Mutating an antibody against ABC-three component system middle component 6

The target is ABC-three component system middle component 6 from Micrococcales, possibly a single domain of it.

Target sequence: MTIGSEILEELREPTSVSALWERYNARQRSAAKSRRITFDWFSLALAALYAMRLVDTSDSGYIRRAHVS

Starting heavy (HC) and light (LC) variable domains, each numbered sequentially: VH: EVQLQQSGAELVRPGASVKLSCTASGFTLTEYYMHWVKQRPEQGLEWIGRIFTEDGSTRYAPKFQDKATITADTSSNTAYLQLSSLTSEDTAVYYCTRDSPDSGPAMAYWGQGTTLTVSS VL: DIQMTQTTSSLSASLGDRVTISCRASQDIRGDLNWYQQKPDGTVKLLIYYTSRLQSGVPSRFSGSGSGTDYSLTISNLEQEDIATYFCQQGYSYSWTFGGGTKLEIK

All structures and binding outcomes here are predicted by computer rather than measured.

Step 1 makes the mutations HC Y33I and S103I. Y33 lies against target P14 and Y62 and hydrogen-bonds to the P14 backbone, while S103 has no steady contact. Set against the starting design, the variant is a stronger predicted binder and becomes the baseline. The pose shifts: I33 keeps both neighbours and gains a backbone hydrogen bond to Y62, while I103 grazes target R23. A compact hydrophobic group may suit the proline and aromatic ring, though either mutation could be responsible.

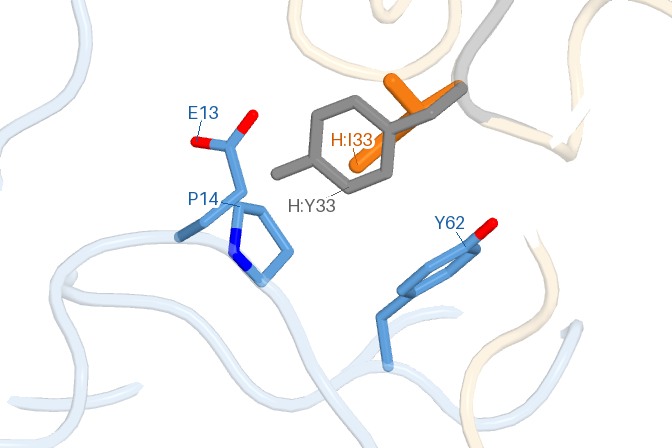
HC Y33I by target E13, P14 and Y62, with the old binder overlaid on the new pose, the old side chain gray, the new orange and the target blue. In every panel, a dashed line is a polar contact in that particular model; the discussion ignores those that don't recur across predictions.

Step 2 combines HC E54Y with LC Y92A and Y94N. E54 contacts target S58 and the D59 backbone, Y92 contacts target R12, and Y94 hydrogen-bonds to target E13. This yields a binder predicted to grip less firmly than the baseline, which stays. Y54 retains only S58, and A92 and N94 merely brush R12. The lost hydrogen bonds may explain the drop.

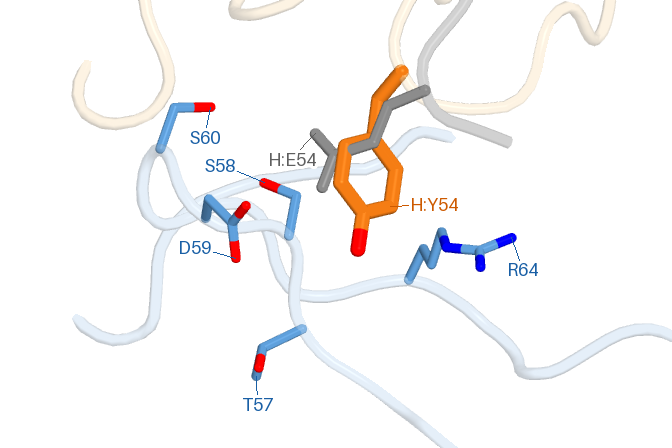
HC E54Y near target S58, D59 and R64.

Step 3 tries LC Y94R and W96Y, where both old residues rest against target E13. In the prediction this helps binding, and the pair joins the baseline. R94 only skims target R12, Y96 hardly reaches E13, and LC Y50 gains a hydrogen bond to the target E22 backbone. These contacts do not clearly explain the improvement.

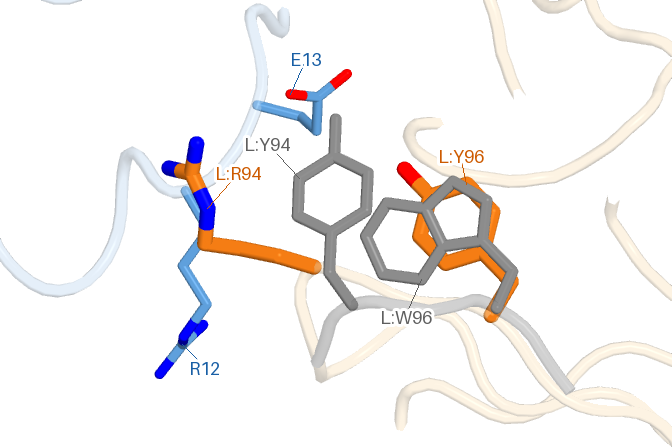
LC Y94R and W96Y by target R12 and E13.

Step 4 brings HC I33V with LC D28N and Y92H. I33 touches target P14 and Y62, D28 grazes target S30, and Y92 leans on target R12. The computed verdict is a loss, so the baseline stands. H92 makes a backbone hydrogen bond to R12 and N28 has no steady partner. V33 touches target E13 and P14 but loses Y62, suggesting that valine is too short here.

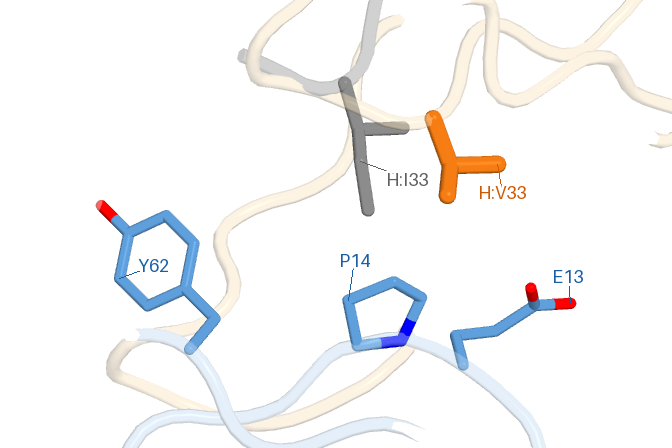
HC I33V by target E13, P14 and Y62.

Step 5 tests HC D55E and I103Y. D55 lies against target R64, and I103 grazes target R23. Against the baseline, the variant is a much weaker predicted binder and is dropped. E55 scarcely meets R64, Y103 brushes target S16, and HC P101 loses backbone hydrogen bonds to target T15 and S16. The bulkier side chains may displace their loops.

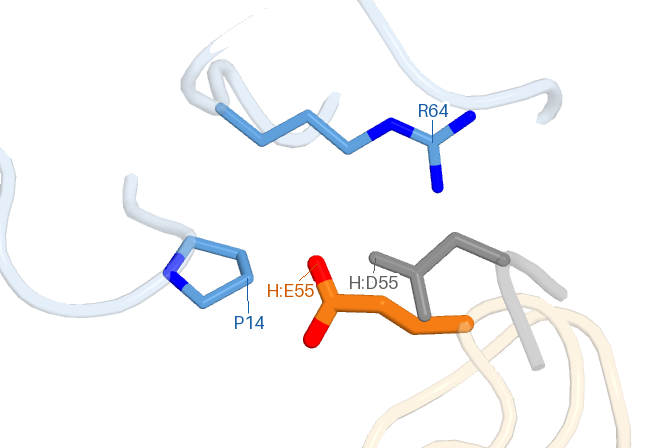
HC D55E near target P14 and R64.

Step 6 combines HC D55S and D99L with LC R30K. D55 touches target R64, D99 hydrogen-bonds to target Y62, and R30 forms a salt bridge with target E10. The resulting binder is predicted to grip far less firmly and is discarded. No reliable pose emerges, so its contacts are unknown. Leucine cannot supply aspartate's hydrogen bond, but any of these mutations could be at fault.

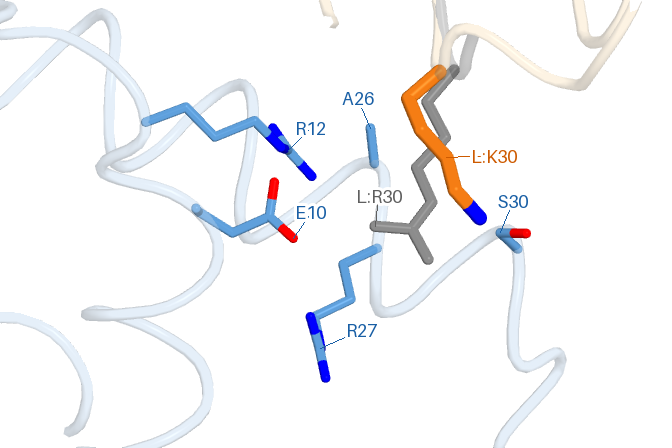
LC R30K overlaid on the earlier design's pose, near target E10, A26 and R27.

Step 7 pairs HC R59H with LC D28G. R59 forms a salt bridge with target E13, while D28 just reaches target S30. This hurts predicted binding badly, and the baseline holds. Neither new residue keeps a steady contact. LC R94 picks up a bridge to E13, but apparently cannot make up for exchanging a long cation for a shorter, mostly neutral histidine.

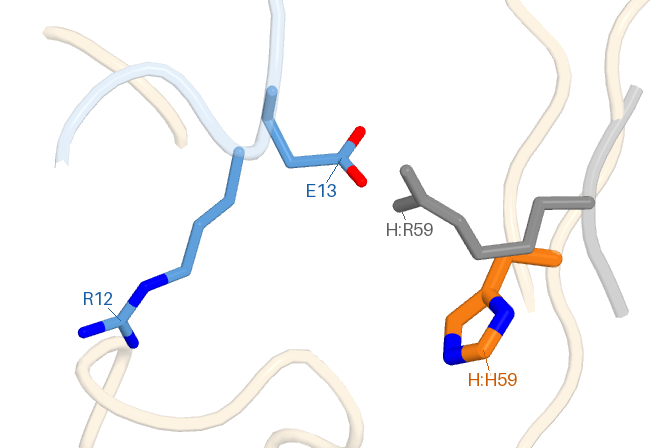
HC R59H near target R12 and E13.

Step 8 makes HC Y32T and R59Y. Y32 rests on target S60 and Y62, and R59 pairs with target E13. The modelled verdict is a loss, leaving the baseline unchanged. T32 only grazes Y62, and Y59 only grazes E13. Both replacements of R59 give up its salt bridge, a plausible shared cause, although the missing ring at HC 32 may also matter.

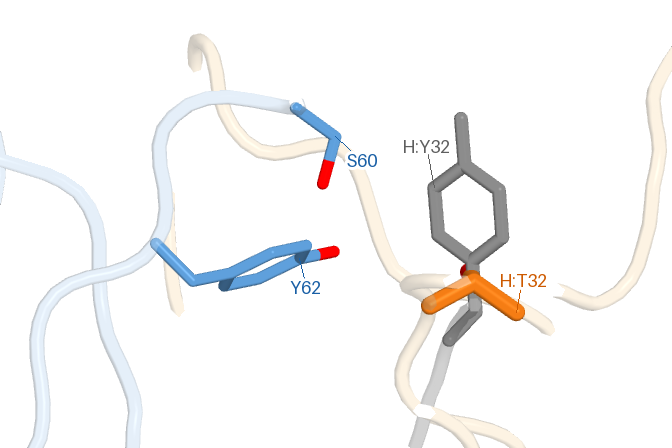
HC Y32T by target S60 and Y62.

Step 9 tries HC E31D and LC D32E. E31 hydrogen-bonds through its backbone to target S60, and D32 forms a salt bridge with target R23. The variant is a weaker predicted binder than the baseline and is set aside. Both interactions survive, with added packing, so the contacts leave this result unexplained.

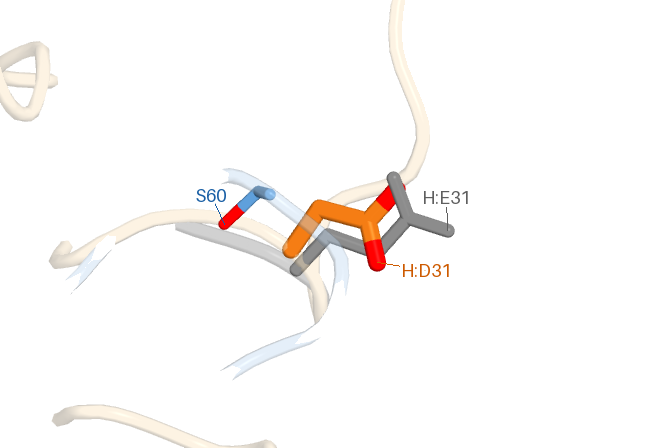
HC E31D beside target S60.

Step 10 combines HC D102S and P105N with LC Y92E. D102 hydrogen-bonds to target S16 and S18, P105 skims target R23, and Y92 lies against target R12. This yields a binder predicted to grip more firmly, and all three mutations enter the baseline. S102 keeps only faint contact, but N105 hydrogen-bonds to target T15 and the P14 backbone, and E92 forms a salt bridge with R23. Unlike the alanine and histidine tried earlier, glutamate complements that arginine's charge. The new polar pairings probably outweigh those lost, though no mutation is isolated.

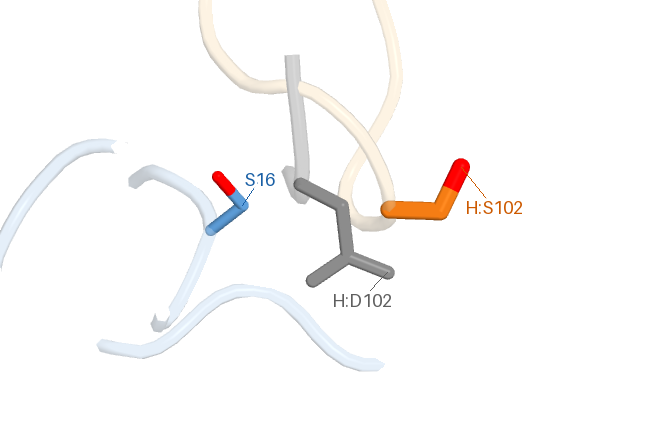
HC D102S by target S16, with the old binder overlaid on the new pose.

Step 11 brings HC E31N and S100R with LC R30F. E31 contacts target D59 and S60, S100 brushes target Y62, and R30 bridges to target E10 and touches A26. The combination greatly hurts predicted binding and is dropped. N31 keeps S60, R100 finds no steady partner, and F30 lies against target R27 and S30. Losing the E10 bridge may be costly, as may HC Y32 losing its hold on S60 and Y62.

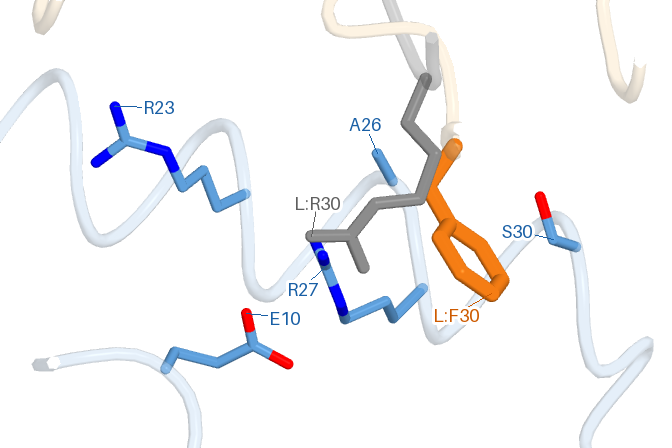
LC R30F near target E10, R27 and S30.

Step 12 tests HC G104S with LC R30I and Y50H. G104 makes a backbone hydrogen bond to target S16, R30 pairs with target E10, and Y50 meets target E22 through packing and a bond to its backbone. The computed verdict is a loss, and the baseline stays. S104 hydrogen-bonds to target T15 and H50 to E22, while I30 only skims the nearby helix. Again the missing E10 bridge is a plausible cause.

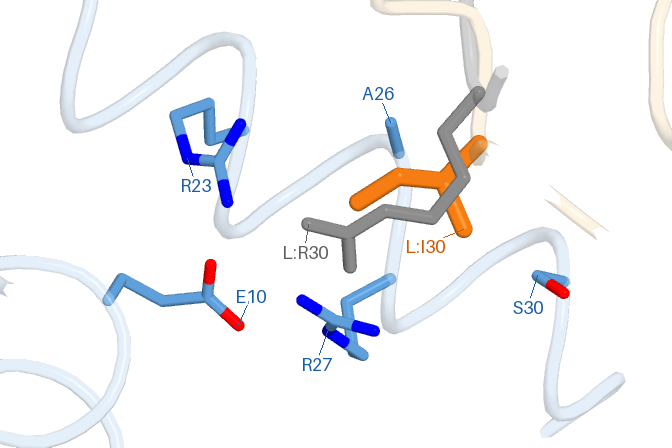
LC R30I near target E10, R23, A26 and R27.

Step 13 makes LC R30Y and G91P. R30 contacts target E10 and A26, and G91 grazes target R23. Against the baseline, this is a much weaker predicted binder and is not kept. Y30 spreads over target A26, R27 and S30, while P91 has no steady contact. Packing seems a poor substitute for the E10 bridge, though proline may also distort the loop.

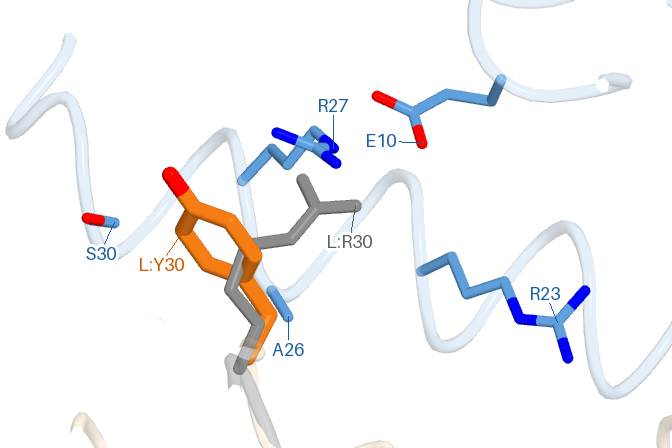
LC R30Y near target E10, A26, R27 and S30.

Step 14 pairs HC D55A with LC R53L. D55 forms a salt bridge with target R64, and R53 another with target E22. The resulting binder is predicted to grip far less firmly, so the baseline remains. A55 hardly reaches R64 and L53 loses contact. The rest of the interface holds, which points to the lost charge pairs.

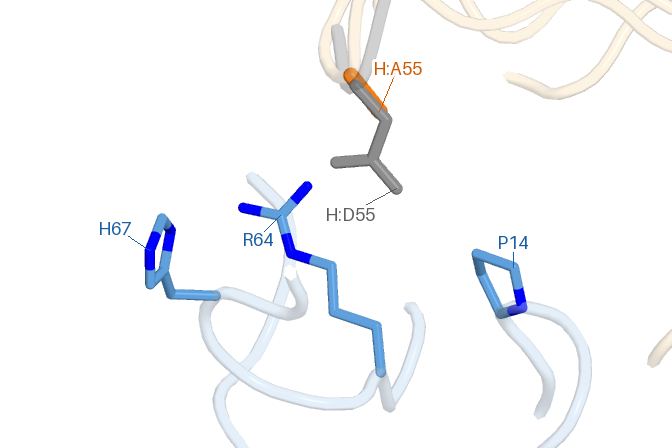
HC D55A near target P14, R64 and H67.

Step 15 tries HC Y32L and R50P. Y32 lies against target S60 and Y62, and R50 bridges to target E13. This sharply hurts predicted binding and is discarded. L32 and P50 only brush Y62 and E13 respectively, and HC I33 loses Y62 too. As with threonine, leucine seems unable to replace the ring, while proline removes a charge and may strain the backbone.

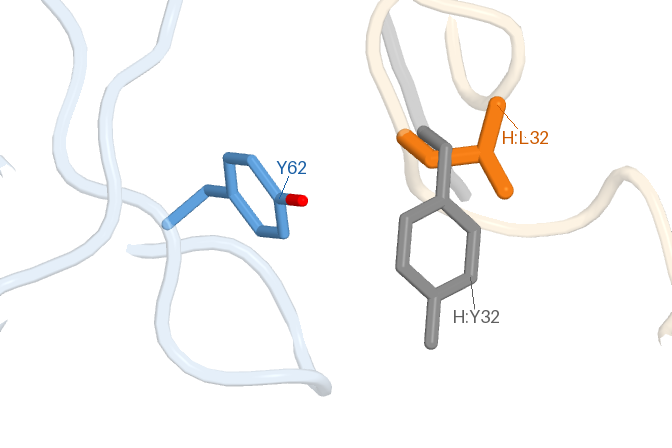
HC Y32L by target Y62, with the old binder overlaid on the new pose.

Step 16 combines HC R50K and LC R53F, whose arginines pair with target E13 and E22 respectively. The modelled verdict is a large loss, and the baseline stands. K50 preserves its salt bridge, but F53 merely grazes E22. As in step 14, losing the E22 bridge is a likely cause, though lysine may also be an imperfect substitute.

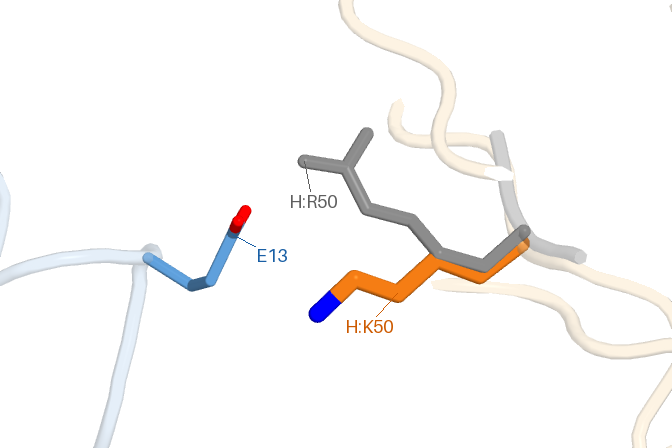
HC R50K beside target E13.

The best design is the baseline from step 10, carrying HC Y33I, D102S, S103I and P105N with LC Y92E, Y94R and W96Y. Its modelled interface is confident, and it is predicted to bind far better than the start.

Final sequences: VH: EVQLQQSGAELVRPGASVKLSCTASGFTLTEYIMHWVKQRPEQGLEWIGRIFTEDGSTRYAPKFQDKATITADTSSNTAYLQLSSLTSEDTAVYYCTRDSPSIGNAMAYWGQGTTLTVSS VL: DIQMTQTTSSLSASLGDRVTISCRASQDIRGDLNWYQQKPDGTVKLLIYYTSRLQSGVPSRFSGSGSGTDYSLTISNLEQEDIATYFCQQGESRSYTFGGGTKLEIK

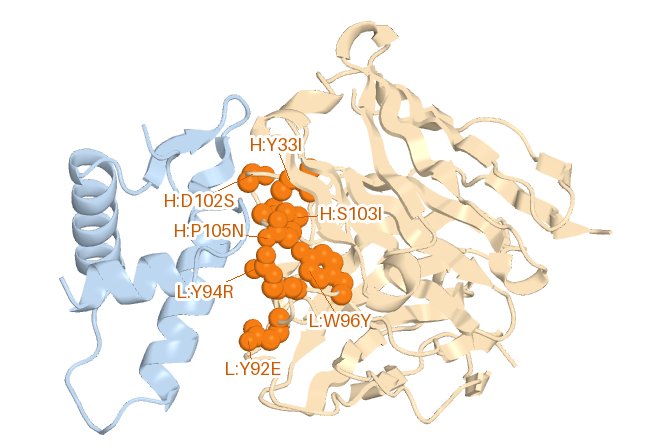
The final complex, with the target pale blue, the binder pale orange and side chains that differ from the start as orange spheres.

The predictions favor a snug core surrounded by complementary charges, with the caution that every mutation was tested in company. Around target P14 and Y62, they favor aromatic HC Y32 and F52, hydrophobic I33, P101, and a hydrogen bond from D99. Target P14 through S16 offer hydrogen bonds to HC N105 and the backbone of I103 and G104.

On the rim, the predictions favor arginines at HC 50 and 59 for target E13, at LC 30 for target E10, and at LC 53 for target E22. They favor acids at HC 54 and 55 for target R64 and at LC 92 for target R23. Avoid trading these charges for neutral groups or shrinking HC 32 and 33. Even mutations that conserve charge appear only in weaker predicted binders, so side-chain length and shape probably matter too.